Engineer: The target is large ribosomal subunit protein uL16: MLVPKKVKHRKWQKGRSKKRTVETRGTKLEFGSFGLQSLGASWVNSRQIEAGRKAITHHMKREGKLWIRIFPDKPITKKPPEVTMGGGKGAVEEYVFPVKPGRIIFELDGVTKDIAEEALRLAGHKLPVKTKIVSKI

The starting design is a 79-residue minibinder: EPFYEKIARGLRLFIRQAKMLMDGVPKEVVKELEEIVEKEPKNEEEAEKQYERMLKILEEEDENAAEQFKLFMDYQLSQ

Predicted structure:
């Protein structure tokens, strides 16, 4: 359980792990027994992540647990650089995460191996990178 | 950048992603989360209160959503 009540941490403490993320690649399974690992590099947008999530959730019949390990925090704006009839409101069009080879994208647990592998295979088809399925023993 | 500003930025970023990253979060819940972050925090205590309020709301809606929120925020604060 990651929620600190009083034993480990009641809540964040400033300064206690500001540098603990020197390992920002997320290349190993940390939460689930099965995962989907990128083999290539691409920007993955929020809609692609959502499609993968839905494929997994549907296949697992909403059982088990899913962790999303990429965090689309790079905003991509729709830029109408010239005058347009739409008026270019400057709204952020989408968010992306620059995935690199080796990045874990999804992790699963709480289902059988057959279910997990098929769920991850389906999710991989929604992503713009080649992927492989990884597992713990 | 002050740590409380990282918290505030992460909370607002999470809300923008919530509809796409989580199943079944009602629009009413998203609006409630947006109301929490409307006021910019002045210090870490205020930012932590915003975090805790959002976490509590999400835990009542869906344990998986709350866990994903914590994971998202841990990532944002570790940058």
């Amino acid at each position: 359980m990651l929620v600190p009540k009083k034993v480990k941490h009641r809540k964040w403490q400033k300064g206690r792990s500001k540098k603990r993320t020197v390992e920002t690649r997320g290349t190993k399974l940390e939460f689930g027994s099965f995962g989907l690992q990128s083999l290539g590099a691409s920007w993955v947008n929020s809609r692609q992540i959502e499609a993968g999530r839905k494929a997994i959730t549907h296949h697992m019949k909403r059982e088990g647990k899913l962790w999303i390990r990429i965090f689309p925090d790079k905003p991509i704006t729709k830029k109408p650089p010239e005058v347009t009839m739409g008026g270019g409101k400057g709204a952020v069009e989408e968010y992306v995460f620059p995935v690199k080879p080796g990045r874990i994208i999804f992790e699963l647990d709480g289902v059988t191996k057959d279910i997990a592998e098929e769920a991850l295979r389906l999710a991989g088809h929604k992503l713009p990178v080649k992927t492989k399925i990884v597992s713990k023993i | 950048e002050p740590f409380y500003e990282k918290i505030a930025r992460g909370l607002r970023l999470f809300i923008r992603q919530a509809k796409m990253l989580m199943d079944g979060v009602p629009k009413e819940v998203v609006k409630e989360l947006e109301e929490i972050v409307e006021k910019e925090p002045k210090n870490e205590e205020e930012a932590e209160k915003q975090y805790e309020r959002m976490l509590k709301i999400l835990e009542e809606e869906d344990e998986n959503a709350a866990e994903q929120f914590k994971l998202f925020m841990d990532y944002q604060l570790s940058q």

Where do they meet?

Analyst: Mainly along binder helices 1 and 4. Helix 1 lies against the target's helical residues S46, I49, E50 and R53, and reaches target P72, D73 and Y95. Helix 4 meets the target strand from K65 to I68 and the aromatic rings of target F31, F71 and F97. Every structure and outcome here comes from computational prediction, not measurement.

Engineer: What does F72V/S78N do, in helix 4?

Analyst: It is predicted to boost binding and becomes the working design. Binder V72 still rests on target F71, while N78 gives up the serine's packing and backbone hydrogen bond with target T21. The binder shifts: its Y75 gains a hydrogen bond to target D73 and its N64 one to the backbone of target L66, though its Q17 loses one to target S46. The new seating may explain the gain, but neither change can be credited alone.

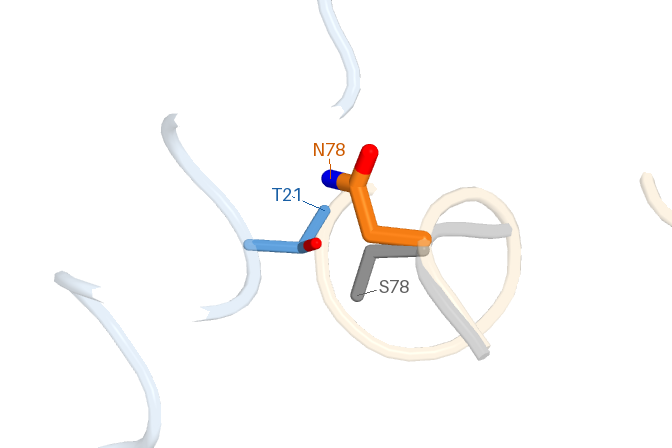
S78N beside target T21, with the old side chain in gray, the new one in orange and target residues in blue. In every panel, a dashed line is a polar contact in that particular model; the discussion ignores those that don't recur across predictions.

Engineer: And Q68L, in the same helix?

Analyst: It scores far below the working design. Binder Q68 packs against target I68 and hydrogen-bonds to its backbone. With leucine, the binder has no reliable predicted placement. Leucine's side chain cannot make that bond, which suggests the amide helps anchor the helix.

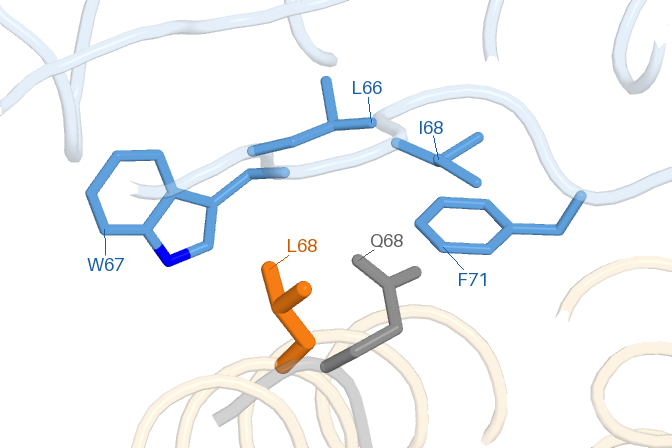
Q68L laid onto the earlier design's pose, with target L66, W67, I68 and F71.

Engineer: How about D23E, in the loop after helix 1?

Analyst: The ranking hardly moves, so D23 stays. Both acids form salt bridges with target R53 and R62, and the longer glutamate also packs against R53. Either length seems to serve these flexible arginines.

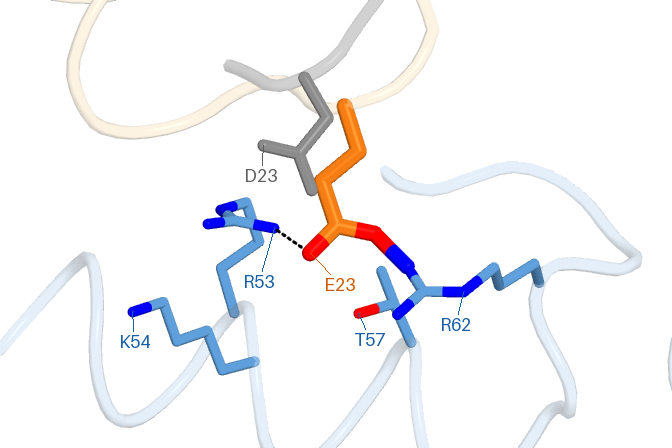
D23E with target R53, K54, T57 and R62.

Engineer: What happens with E63D, in helix 4?

Analyst: It scores level with the working design and is not kept. The binder shifts, and the shorter aspartate loses the salt bridge to target K65. That pairing appears dispensable.

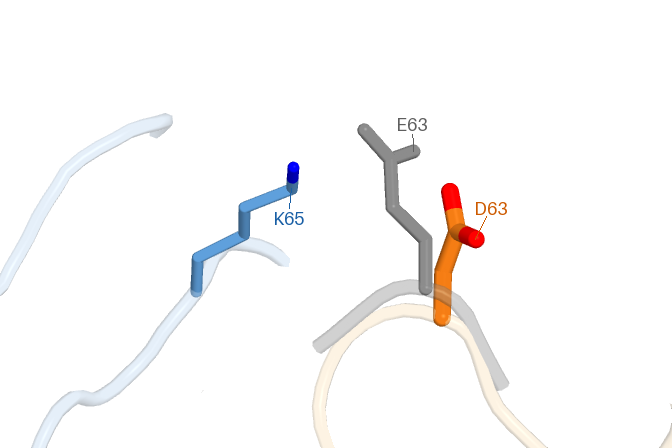
E63D near target K65.

Engineer: And E63L/Y75S?

Analyst: This variant is predicted to diminish binding sharply. Binder L63 loses the bridge to target K65. Binder S75 keeps contact with target F71 but loses the tyrosine's packing on target F97 and D73 and its hydrogen bond to D73. Since E63D sheds the same bridge harmlessly, the missing ring is a plausible cause, though it is not isolated.

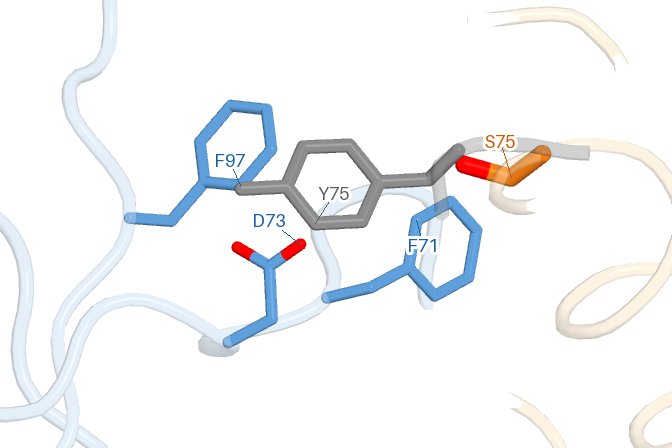
Y75S with target F71, D73 and F97.

Engineer: What about L71I/Q79S, in helix 4 and at the binder's end?

Analyst: It ranks lower. Binder I71 keeps the leucine's contacts with target F31, W67 and F71 but loses target R69. Binder S79 drops the glutamine's hydrogen bond to target D73, and binder N64 loses its bond to target L66. The altered branching, the shorter polar side chain or both could be responsible.

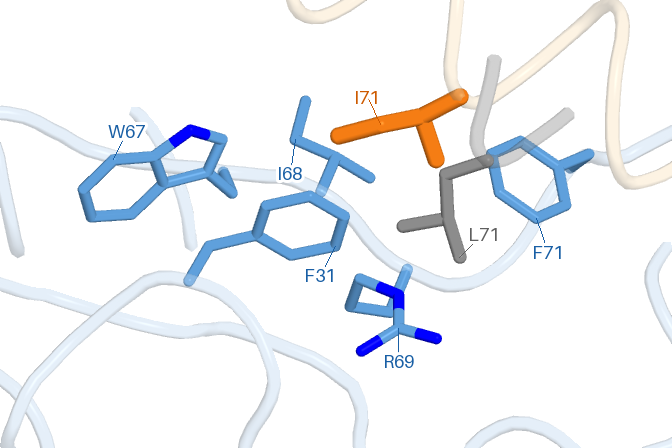
L71I among target F31, W67, I68, R69 and F71.

Engineer: How does E63T/V72I fare?

Analyst: It falls below the working design. Binder T63 has no lasting target contact, and binder I72 sits on target F71 just as valine does. The lost bridge to target K65 costs little in E63D, so the contacts leave this drop unexplained.

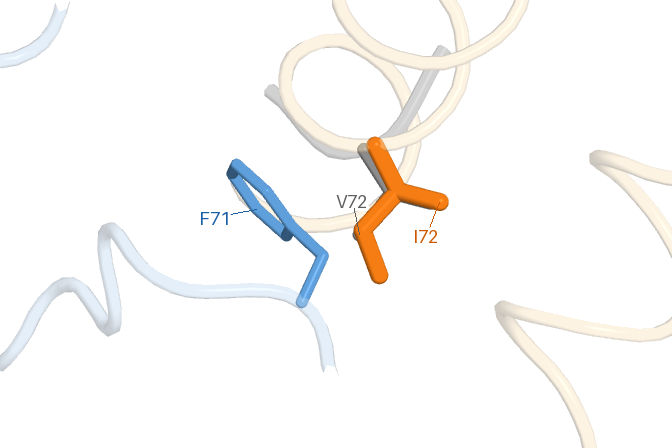
V72I against target F71.

Engineer: What does Q68V give?

Analyst: A far lower ranking. As with leucine, the prediction cannot place the binder with confidence. Two differently shaped hydrophobic side chains give the same result, supporting the inference that the hydrogen bond to the backbone of target I68 matters.

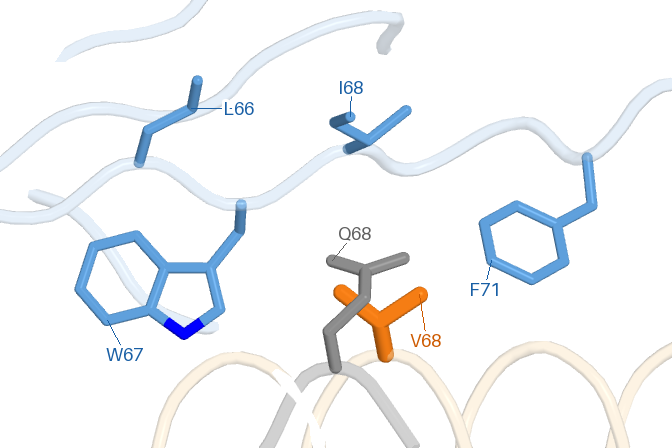
Q68V with target L66, W67, I68 and F71.

Engineer: And K70E/Y75R, both in helix 4?

Analyst: Predicted binding is greatly diminished. Binder position 70 makes no lasting target contact before or after. Binder R75 still touches target F71 but loses F97 and D73, and brings positive charge close to target R69 and R103. The binder shifts, and its E67 loses a hydrogen bond to target W67. Charge repulsion may contribute, although the two changes cannot be separated.

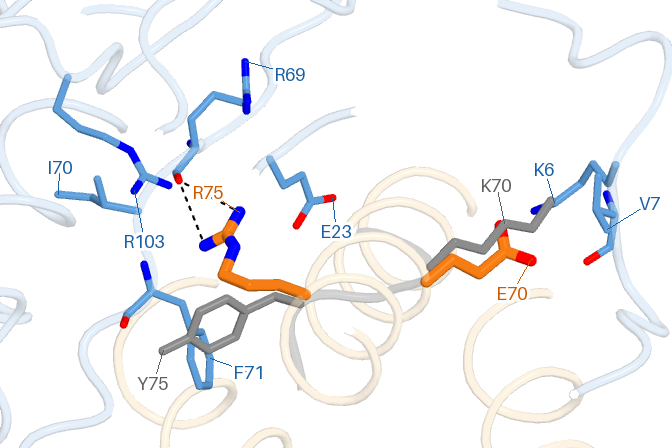
Y75R and K70E with target K6, V7, E23, R69, I70, F71 and R103.

Engineer: What about M22F/E67V, in the loop after helix 1 and in helix 4?

Analyst: The pair scores far below the working design. Binder M22 only grazes target R53, and F22 makes no lasting contact. Binder E67 has a salt bridge to target K65 and a hydrogen bond to target W67, whereas valine merely packs on W67. Losing both polar links is a reasonable explanation, but an effect of F22 cannot be excluded.

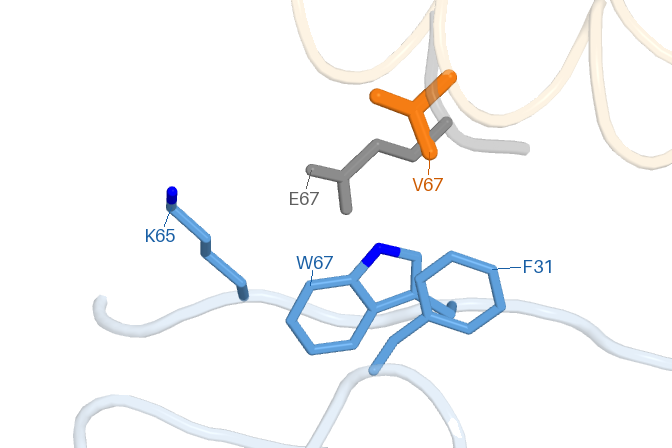
E67V with target F31, K65 and W67.

Engineer: How does L21Y do, at the end of helix 1?

Analyst: It is predicted to boost binding greatly and joins F72V/S78N in the working design. Leucine packs on target I49 and E50, with a backbone hydrogen bond to target R53. Tyrosine packs on target I68 instead, and binder K19 takes over the contacts with E50 and R53. Binder F3 gains contact with target K14, while binder N64 loses target K65 and L66. The larger ring may help by bringing helix 1 onto the same target residue that binder Q68 holds.

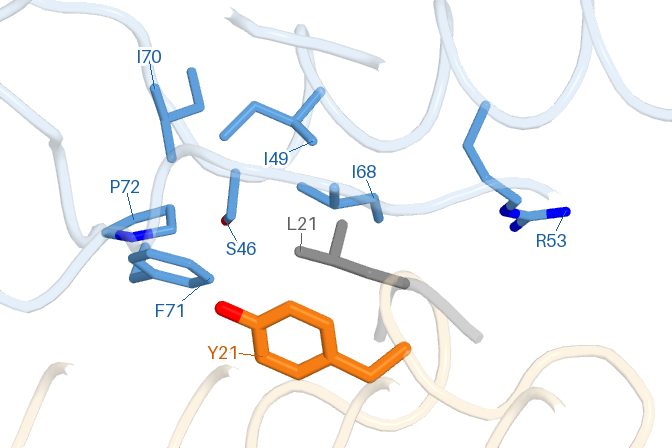
L21Y with target S46, I49, R53, I68, I70, F71 and P72.

Engineer: And F3L, at the other end of that helix?

Analyst: It ranks about the same, so F3 remains. Leucine loses the ring's packing against target K14, suggesting that this contact adds little.

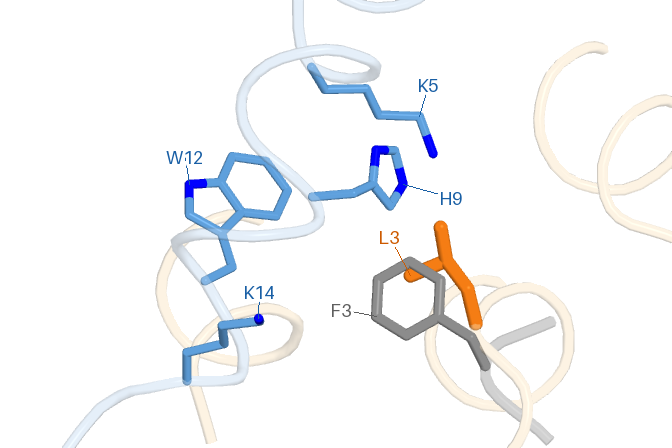
F3L with target K5, H9, W12 and K14.

Engineer: What comes of Y75L/Q76L, in helix 4?

Analyst: It scores below the working design. Binder L75 keeps target F71 and F97 and adds target I70. Binder L76 packs on target F71 and D73, where glutamine only brushes D73. But the binder shifts, and although its L13 and Q17 gain target F71, its K19 loses target E50 and R53 and its F3 loses K14. The added hydrophobic contact may come at the expense of how helix 1 sits.

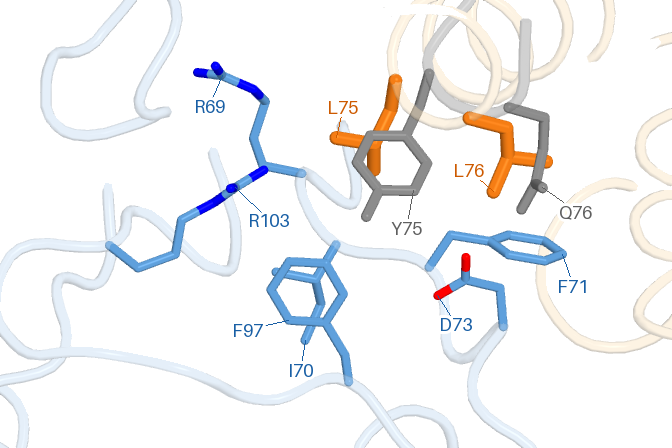
Y75L and Q76L with target R69, I70, F71, D73, F97 and R103.

Engineer: And D74Y/Y75I?

Analyst: This one ranks far lower. Binder D74 has no lasting contact, and Y74 only skims target W12. Binder I75 leaves target F71 and F97 for target R69. As the binder shifts, its K19 loses packing on target E50 and its M20 on target P72. Leaving the aromatic patch could be costly, though either change might drive the movement.

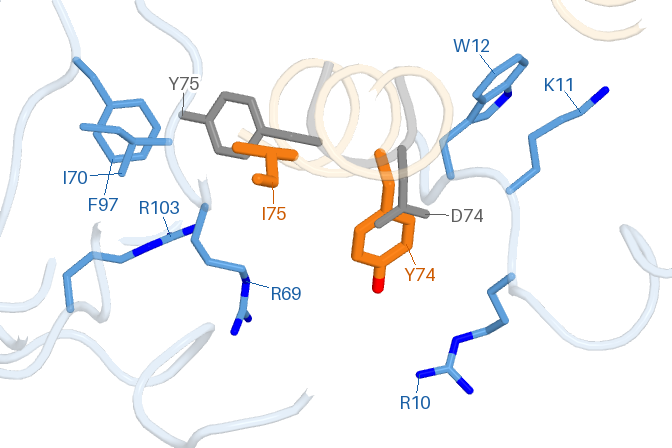
Y75I and D74Y with target R10, K11, W12, R69, I70, F97 and R103.

Engineer: What about M73F/Y75F?

Analyst: It is predicted to diminish binding heavily. Binder F73 loses the methionine's faint contact with target W12. Binder F75 keeps target F97 but not target F71, and in the shifted pose binder L71 loses that ring too, while binder L13 and Y21 pick it up. The missing hydroxyl or the new bulk at 73 might unseat helix 4, but this variant cannot say which.

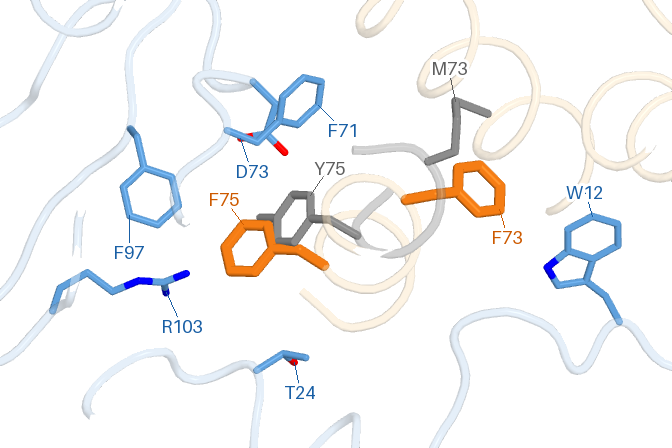
Y75F and M73F with target W12, T24, F71, D73, F97 and R103.

Engineer: How does K19R compare, in helix 1?

Analyst: It scores on a par with the working design, which keeps lysine. Arginine still packs on target E50 and adds a salt bridge to it, but loses the backbone hydrogen bond to target R53 and approaches the positive charge of target K54. These effects may cancel.

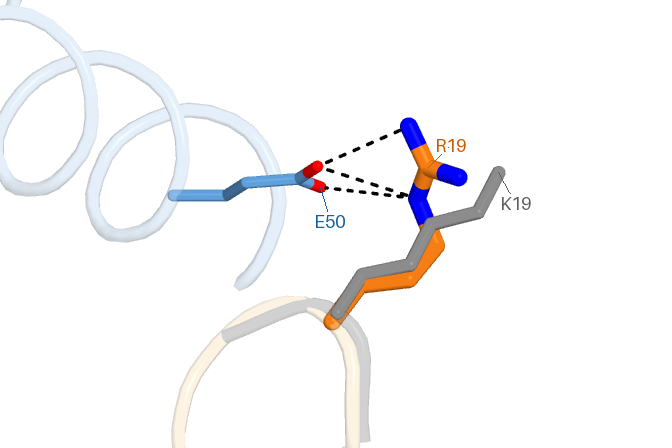
K19R beside target E50.

Engineer: And E52F, in helix 3?

Analyst: Predicted binding is essentially unchanged, so it is not adopted. Glutamate has no lasting target contact, while phenylalanine packs on target W12. An extra aromatic contact there seems to offer little.

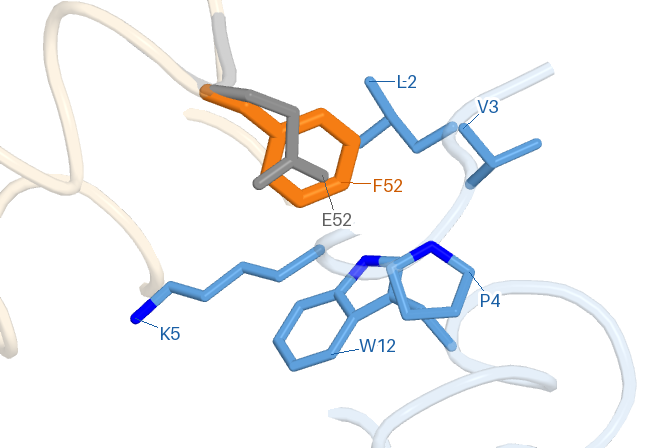
E52F with the old binder laid onto the new pose, near target L2, V3, P4, K5 and W12.

Engineer: What does F3W/E44W do, in helices 1 and 3?

Analyst: It ranks below the working design. Binder W3 only brushes target W12 and K14, and binder W44 loses the glutamate's slight contacts with target K5 and K14. Binder M20 gains a backbone hydrogen bond to target R53, while binder D23 stops packing on it. Neither large ring finds a snug fit, but the contacts do not clearly explain the drop.

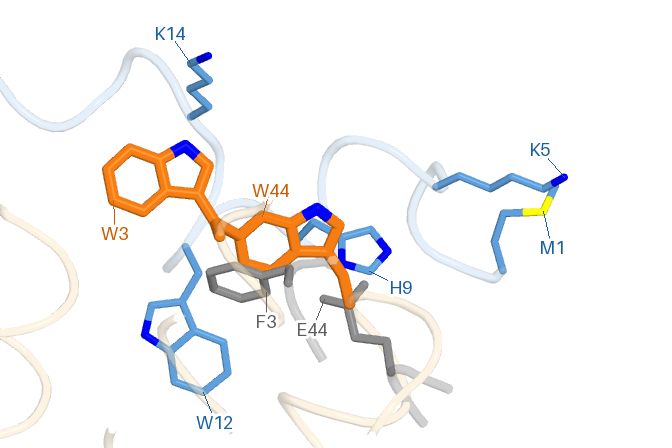
E44W and F3W with target M1, K5, H9, W12 and K14.

Engineer: Which design comes out best overall?

Analyst: The one carrying L21Y/F72V/S78N, which ranks far above the start and has a confidently predicted interface: EPFYEKIARGLRLFIRQAKMYMDGVPKEVVKELEEIVEKEPKNEEEAEKQYERMLKILEEEDENAAEQFKLVMDYQLNQ

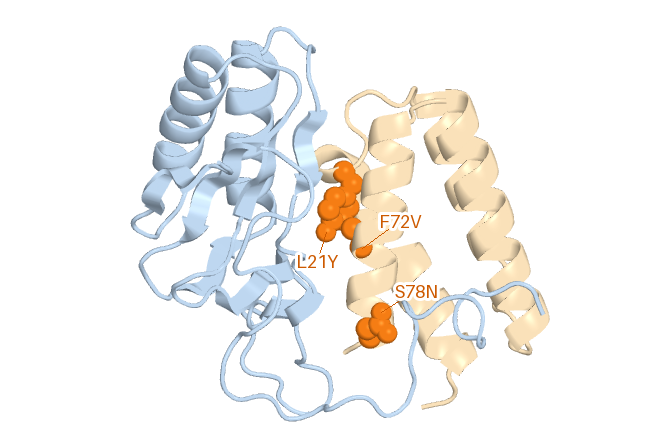
The final complex, with the target pale blue, the binder pale orange and the side chains that differ from the start as orange spheres.

Engineer: So what does this target want from a binder?

Analyst: The predictions favor two binder residues converging on target I68: a tyrosine at 21 for packing and a glutamine at 68 to hydrogen-bond to the backbone. These have the clearest support, because each position is changed on its own.

They also favor hydrophobic cover for target F31, W67, F71 and F97, supplied by binder L71, V72 and Y75, with the acid E67 meeting target K65 and W67. Every variant replacing Y75 ranks lower, though always alongside another change. V72 and N78 are supported only as a pair. Near the target helix, either acid at binder 23 suits target R53, and lysine or arginine at binder 19 suits target E50.

The predictions argue against aliphatic side chains at binder 68 and, less firmly, against removing the acid at 67 or putting a small or positively charged residue at 75. Extra aromatic bulk toward target W12 and K14 brings no predicted gain.